The starting design is a nanobody of 119 residues, modelled against a DUF1659 domain-containing protein from Tissierellales.

Target sequence: MSLKEYKYESKMKLEFDGGMDGDKQITKFKTYGNIKPDTDNEKFYQVAGSISALQSLPLLKVKRIEEIELEEE

Starting design: EVQLVESGGGLVQPGRSLTLSCAASGFTFDDYVTGWYRQAPGKQRELVAAIYDDFTLYADSVKGRFTISRDNAKNSIYLQMNSLRPEDTALYYCARLSVTTFDPDYGYWGQGTQVTVSS

Modelled complex:
């Protein structure tokens, strides 16, 4: 069996600590896209840190989301 | 001294295009995360696009319509905005971001250039 792989552009998902709403912990999310699939994860992480520094909520997680389509030749 | 000067804003009809420019002095863009933010009336400032070396990213709301680029020889960044919509109406800011997460107030901003998309 021979498979083709199609890598789509990556997304960056940032997760922030939104504080408390009464006794509930609030999590806030931001997603950015159109990231080339082969970009370096160290640059990815640095950019996440830089954009996160311009807002007040603590950054909890930096996620890289990839989509890969598989097709039989 | 660090200065960022935006230009290229204006009033345009929906579906049209604009190119924003940001010229920098006092630093070089290639050493920093830089990008474009926008603020619509009554809304918070939001990131539109960022560039660092060969890394670029975009907000979901501008997906496929906007392109950020950098010309290191001219020490400038650009935002090509295609298929403009009324929702893109905002004051657009060029920004230099810090490379550290310890100082959230260290970002440098221009004065902004107004983009108004209206029929």

All structures and binding effects described here are predicted by computation, and none is measured. Residues are numbered sequentially along each chain, not by an antibody scheme.

The nanobody covers a helical stretch of the target, from K43 to L54, and the neighbouring strand and loop. In CDR2, F55 sits among target I35, T39, F44 and V47, while L57 lies against target M12, Y32, I35 and I51. Binder Y52 rests along the helix, D53 and D54 form salt bridges with target K43, and Y58 pairs its backbone with target G33.

From CDR1, V33 meets target V47 and S50, and CDR3 reaches target S50, A53 and L54. The framework also takes part, with L47 against target Y32 and I51, and Y37 and W109 against target L54. Each variant is made from the current lead, initially this design, and compared with it.

## Variant 1: Y58N/F102P

Y58N/F102P is predicted to strengthen binding and becomes the current lead. In CDR2, the smaller, polar N58 keeps the tyrosine's backbone hydrogen bond to target G33 and its contact with N34. Position 102 in CDR3 has no steady target contact as either residue here. An amide may suit target N34, and proline may stiffen the loop, but this pair alone cannot separate the effects.

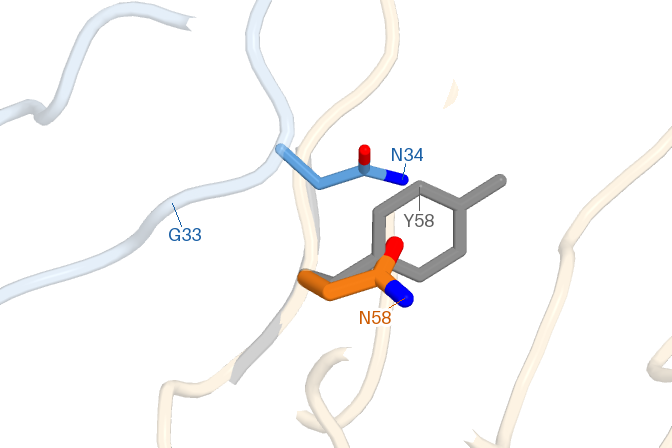
Y58N beside target G33 and N34, with the old side chain in gray, the new one in orange and target residues in blue. Throughout, dashed lines are the polar contacts of just the one model drawn; the text follows the consensus of the predictions, so the two can differ.

## Variant 2: L57N/Y106V

With L57N in CDR2 and Y106V in CDR3, the design ranks far worse, and neither is kept. In the current lead, L57 lies against target M12, Y32 and I35, whereas Y106 has no lasting contact. The variant cannot be placed reliably on the target, so its contacts are unknown. A polar amide in that hydrophobic patch is the likelier cause, though Y106V may contribute.

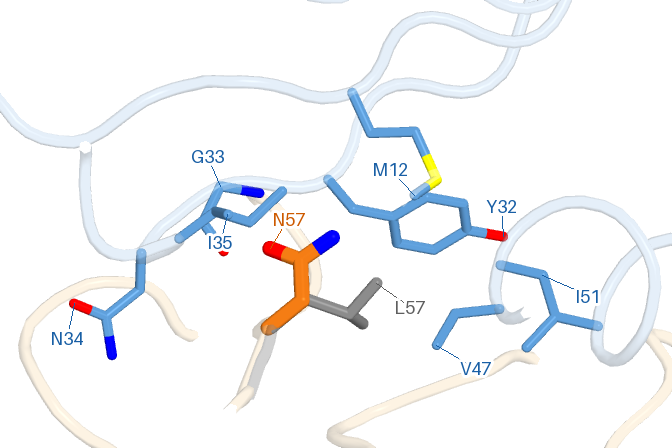
L57N laid onto the earlier design's pose, near target M12, Y32, I35 and I51.

## Variant 3: L97Q

The CDR3 substitution L97Q ranks better and is carried forward. Leucine touches target S50, I51 and L54, and glutamine exchanges I51 for A53. Elsewhere, binder V99 gains contact with target Q46, while binder D53 and D60 lose their packing against target K43 and T31, respectively. Glutamine plausibly suits this partly polar helix surface because it offers carbons for packing and a tip that tolerates water.

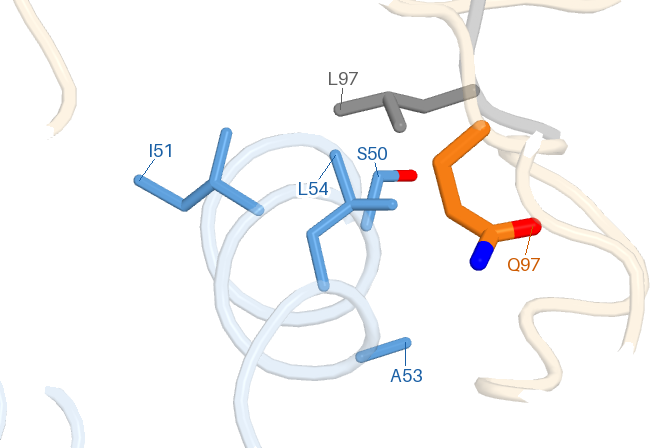
L97Q with target S50, I51, A53 and L54.

## Variant 4: L57I/N58Y

L57I/N58Y, both in CDR2, is predicted to weaken binding and is dropped. I57 still meets target Y32 and I35 but loses M12, which binder F55 now touches. Y58 keeps the backbone bond to target G33 but gives up asparagine's hydrogen bond to N34. Isoleucine branches closer to the backbone than leucine and may fit the patch less well.

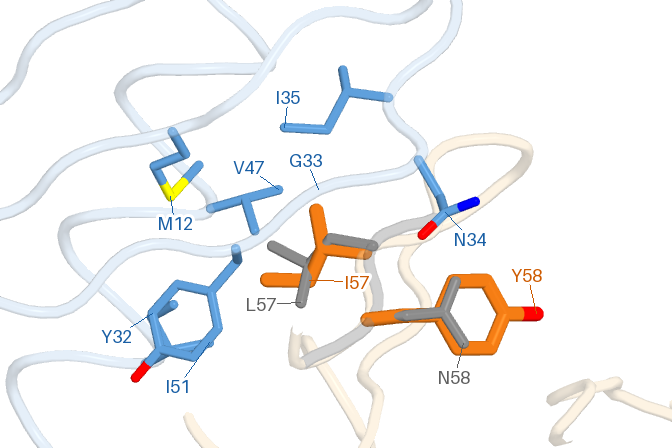
L57I/N58Y among target residues including M12, Y32, G33, N34 and I35.

## Variant 5: A95N/S98T

Predicted binding is about the same with A95N/S98T, so the current lead stays. In CDR3, position 95 only grazes target L54 as either residue, and T98 retains serine's backbone hydrogen bond to target S50. Binder P102 gains contact with S50, while Q97 loses target A53 and V99 loses target Q46. A bond made through the backbone probably explains why threonine is tolerated.

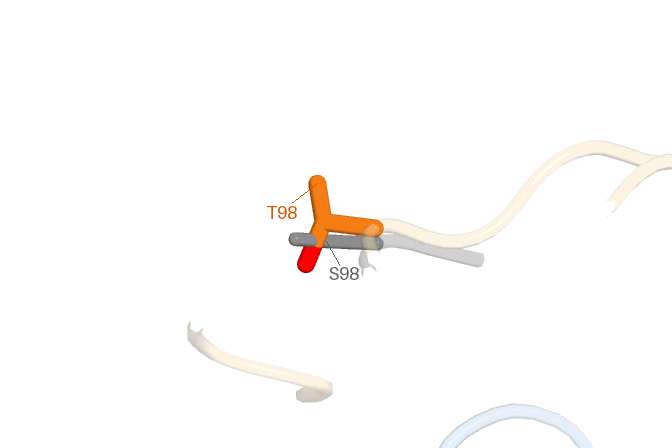
S98T, with no target residue close enough to be drawn.

## Variant 6: N58Y

On its own, N58Y ranks about level with the current lead and is not adopted. The hydrogen bond to target N34 goes, but contact with that residue and the backbone pairing with G33 remain. The choice between these side chains thus seems to matter little. By inference, F102P is the likelier source of the gain in variant 1, and L57I of the loss in variant 4.

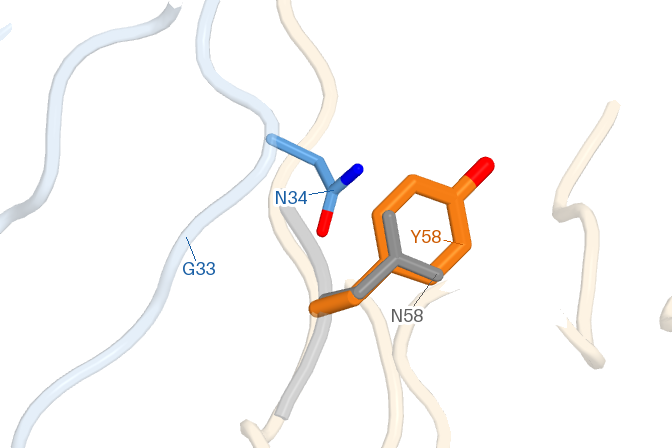
N58Y next to target G33 and N34.

## Variant 7: T100K

T100K leaves predicted binding essentially unchanged and is not kept. Neither threonine nor lysine at this CDR3 position holds a contact with the target, so the added positive charge appears to find no partner.

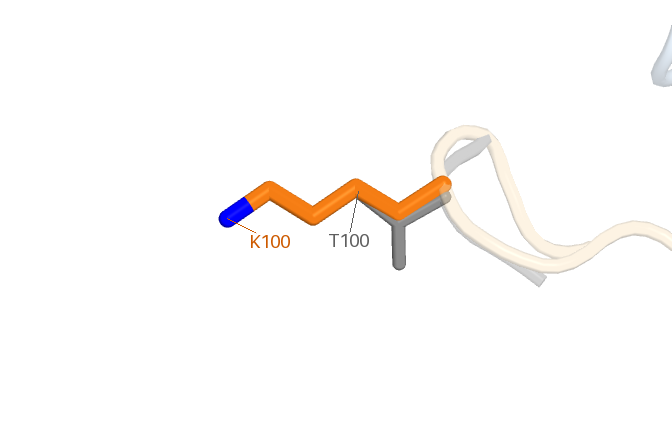
T100K, with no target residue near enough to show.

## Variant 8: S98W

Placing tryptophan in CDR3 through S98W makes no clear difference to the ranking, and S98 stays. The backbone hydrogen bond to target S50 survives, and binder P102 again gains contact with S50. That such a large ring is accepted suggests the side chain points away from the interface.

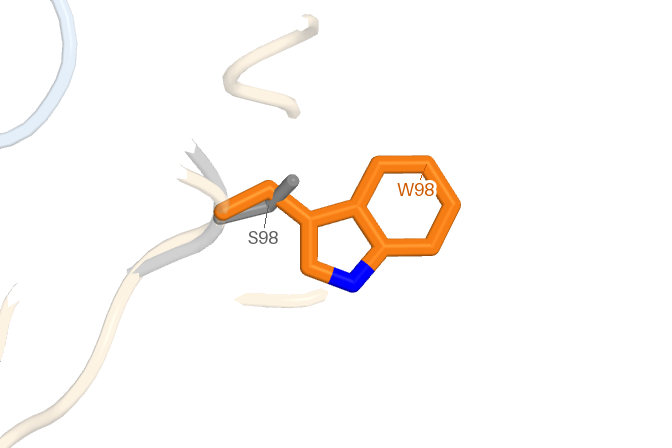
S98W, with no target residue within drawing range.

## Variant 9: A50V/F55Y

The CDR2 pair A50V/F55Y is predicted to weaken binding greatly and is rejected. V50 sits against target I51, which alanine only brushes. Y55 keeps phenylalanine's contacts with target I35, T39, F44 and V47 but loses K43. These modest changes do not explain so large a drop. A buried hydroxyl at 55 or crowding at 50 could each be responsible.

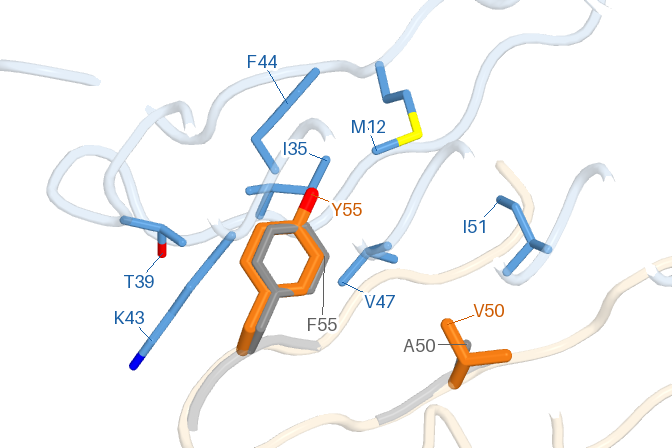
A50V/F55Y with target I35, T39, K43, F44, V47 and I51.

## Variant 10: F55S/Q97Y

F55S/Q97Y ranks far worse, leaving the current lead in place. No dependable binding arrangement emerges for this variant. Serine is probably too small and polar to fill the site of F55 among target I35, T39, K43, F44 and V47. In CDR3, tyrosine may also be too bulky where Q97 meets target S50, A53 and L54.

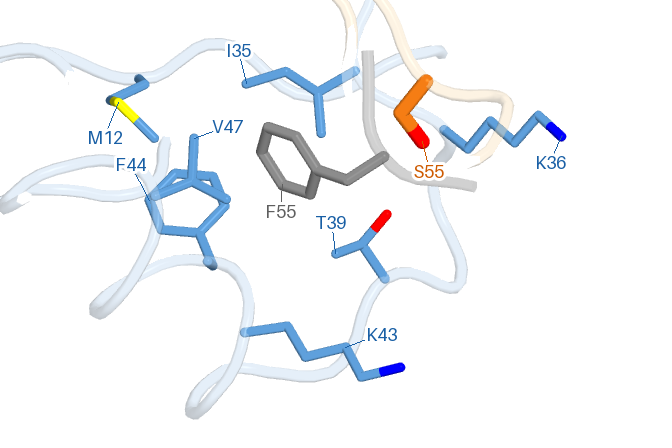
F55S with target I35, T39, K43, F44 and V47.

## Variant 11: D53H/F55D

Combining D53H and F55D in CDR2 is predicted to weaken binding, and both are discarded. The nanobody adopts a different pose. Position 53 trades its salt bridge with target K43 for contact with Y32, while D55 leaves the phenylalanine's pocket, forms a salt bridge with target K30 and touches L54. The cost of burying a carboxylate may drive the move, helped by the lost charge at 53.

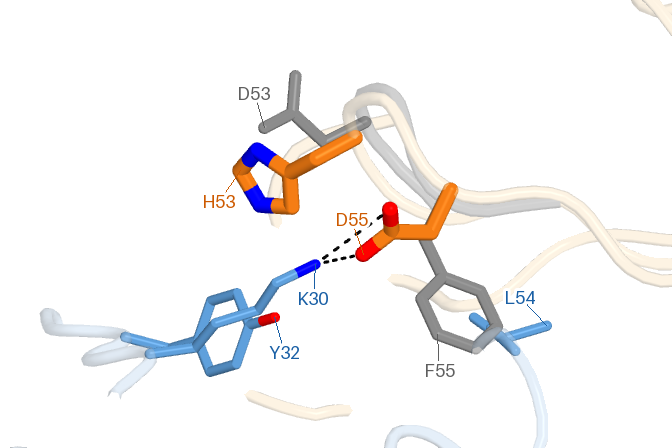
D53H/F55D with the old binder laid onto the new pose, near target K30, Y32 and L54.

## Variant 12: Y52T/N58L

Y52T/N58L ranks worse and is not carried forward. Y52 spans target K43 and V47, but the shorter threonine reaches only V47. L58 holds the backbone bond to target G33 without the hydrogen bond to N34.

The effects spread beyond these CDR2 positions. Binder D53 loses its salt bridge, and V33 shifts from target V47 and S50 to I51. Binder Y37 bonds to the backbone of target I51, and E46 pairs with target K30. Since position 58 accepts tyrosine without the N34 bond, losing the ring at 52 seems the likelier cause.

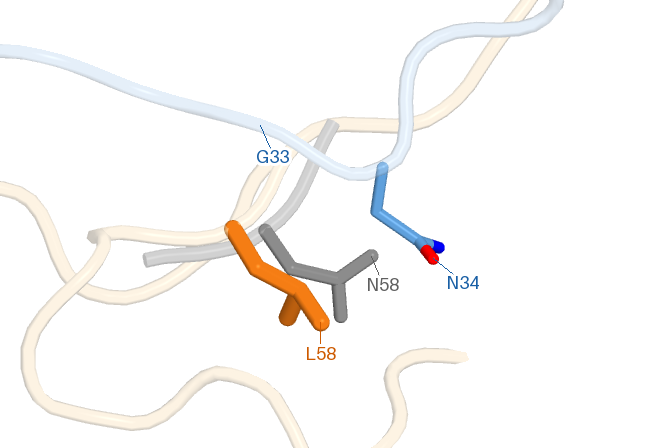
N58L beside target G33 and N34.

## Variant 13: D103E/G107H

The CDR3 substitutions D103E/G107H weaken predicted binding and are set aside. Position 103 skims target A53 as either acid. H107 makes fuller contact with target L54 than glycine does, but binder Q97 loses target A53. Histidine may crowd the loop or remove flexibility that glycine supplies, although the longer acid could also play a part.

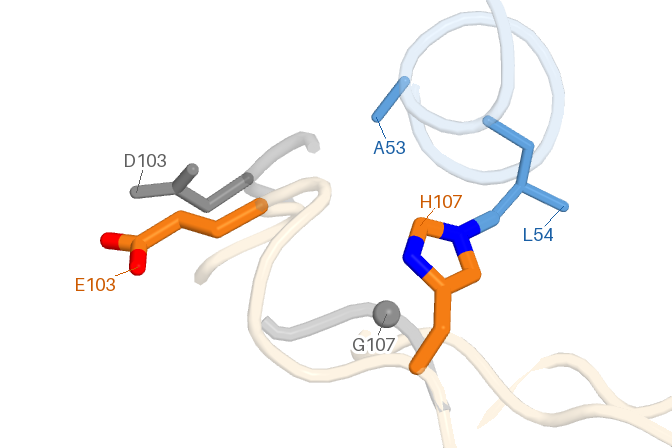
D103E/G107H with target A53 and L54.

## Variant 14: S98L/V99P

With S98L/V99P in CDR3, the design ranks worse, and the current lead stands. The backbone bond from 98 to target S50 disappears, as does the contact from 99 to target Q46. Binder P102 also leaves target G49, while Y52 gains packing and a hydrogen bond with target Q46. Because threonine and tryptophan both preserve the S50 bond, proline at 99 is the main suspect, probably through its constraint on the backbone.

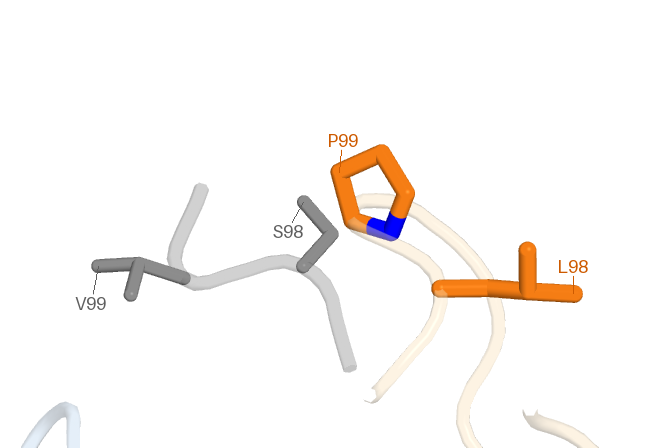
S98L/V99P with the old binder laid onto the new pose and no target residue close enough to be drawn.

## Variant 15: Y52D/L57I

Y52D/L57I is predicted to weaken binding sharply and is dropped. D52 forms a salt bridge with target K43 in place of tyrosine's packing against K43 and V47. I57 again loses target M12, here touching Y32, I35 and I51. New contacts from binder Y37, A59 and D60 to target I51, Y32 and T31, respectively, do not compensate. Both CDR2 substitutions may cost hydrophobic fit, and another acid may add little beside D53 and D54.

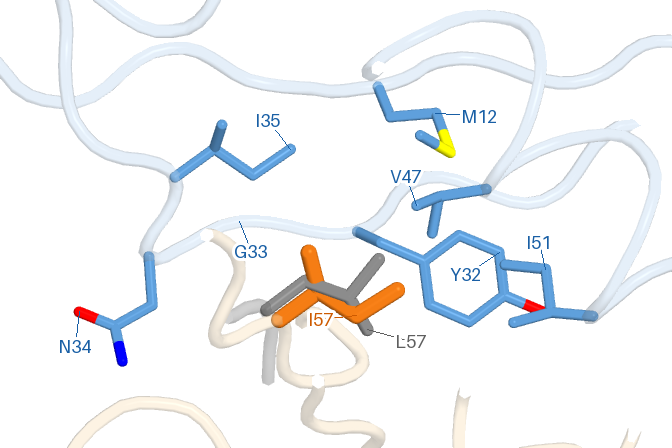
L57I with target M12, Y32, I35 and I51.

## Variant 16: F55H/T56I

F55H/T56I, at adjacent CDR2 positions, ranks far worse and is not kept. H55 loses phenylalanine's pocket contacts and only grazes target K36 and T39, while position 56 stays peripheral. Binder D53 and D54 both lose their salt bridges to target K43, V33 moves from target V47 to I51, and Y37 picks up target I51 and Q55. The more polar ring probably fails to anchor the loop, letting the interface slip.

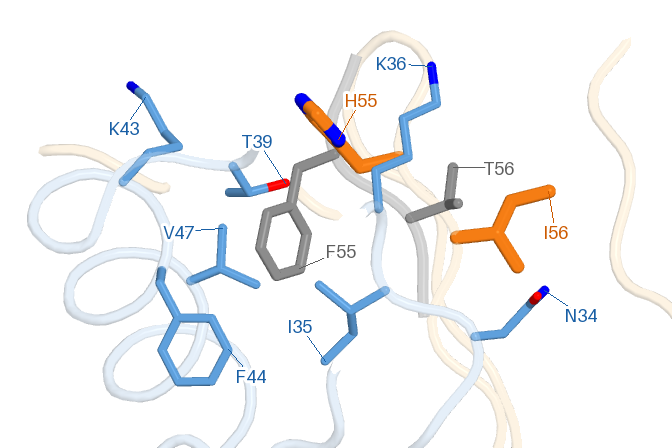
F55H/T56I among target residues including I35, K36, T39, K43 and F44.

## Variant 17: F55L/D103S

F55L/D103S is predicted to strengthen binding and becomes the current lead. In CDR2, L55 keeps target T39, K43, F44 and V47 while giving up I35. Binder D53 gains packing against target K43 and L57 against I51, though N58 loses its packing against target N34. In CDR3, position 103 still only skims target A53. A smaller hydrophobic side chain may let CDR2 settle more closely, but removing the charge at 103 could also help.

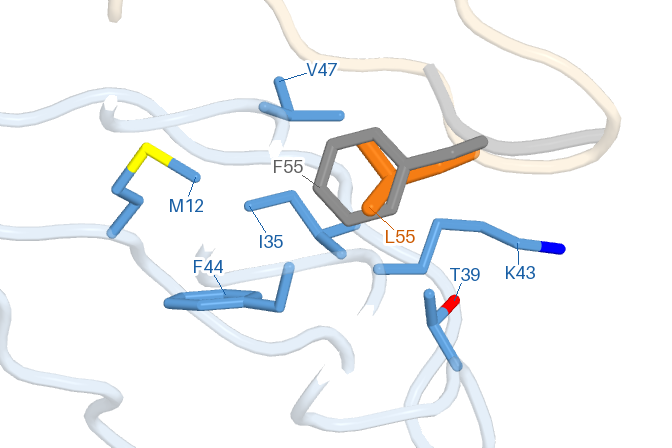
F55L with target I35, T39, K43, F44 and V47.

## Variant 18: T56I/N58Y

The ranking hardly moves with T56I/N58Y, so the current lead is retained. Position 56 lightly brushes target G33, N34 and I35 as either residue. Y58 keeps the backbone bond to target G33 and replaces the hydrogen bond to N34 with packing. The tolerance of I56 here points to F55H as the main problem in variant 16.

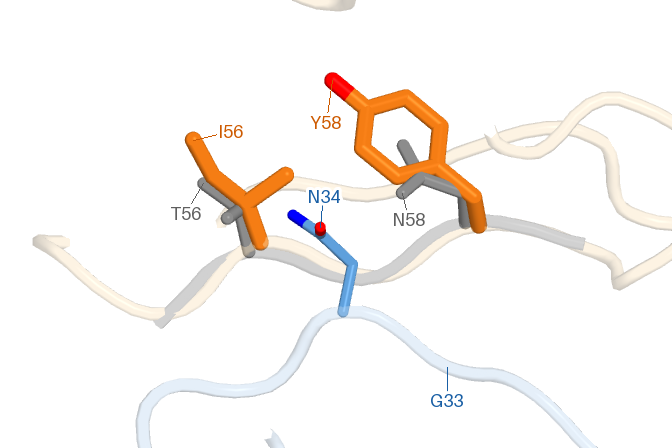
T56I/N58Y beside target G33 and N34.

## The resulting design

The best design overall is variant 17, which carries F55L/Y58N/L97Q/F102P/D103S. It ranks far better than the starting design, and its interface is predicted with confidence.

Final sequence: EVQLVESGGGLVQPGRSLTLSCAASGFTFDDYVTGWYRQAPGKQRELVAAIYDDLTLNADSVKGRFTISRDNAKNSIYLQMNSLRPEDTALYYCARQSVTTPSPDYGYWGQGTQVTVSS

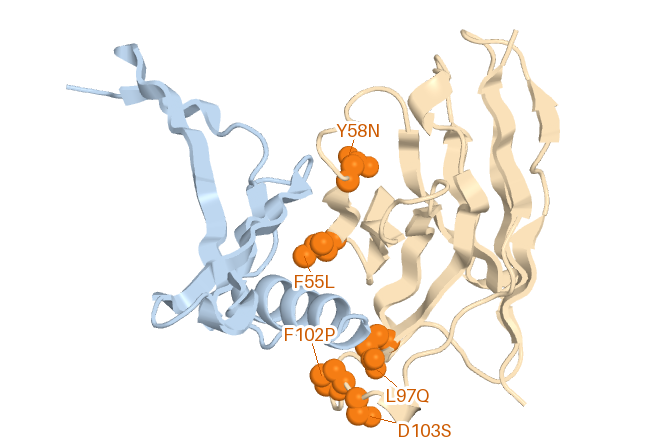
The whole final complex, with the target in pale blue, the binder in pale orange and side chains that differ from the start as orange spheres.

The predictions favor a binder anchored by hydrophobic CDR2 side chains of the appropriate shape. Position 55 suits leucine or phenylalanine against target T39, K43, F44 and V47. Position 57 suits leucine against target M12, Y32, I35 and I51, and position 52 suits tyrosine across target K43 and V47. Binder D53 and D54 supply acids for target K43, while V33, Y37, L47 and W109, none of them varied, cover further hydrophobic surface.

In CDR3, the predictions favor glutamine over leucine at 97, the only gain traced to a single substitution, and probably proline at 102, which ends up against target G49. Binder positions 58 and 98 bond through their backbones to target G33 and S50 and accept quite different side chains. Positions 56 and 100 also appear tolerant.

The predictions disfavor polar or charged residues at 55, asparagine or isoleucine at 57, and short replacements for Y52. They also argue for caution with added bulk at 50 or 107 and with proline at 99. Each of these warnings comes from paired substitutions, so those that recur, at 52, 55 and 57, are the best supported.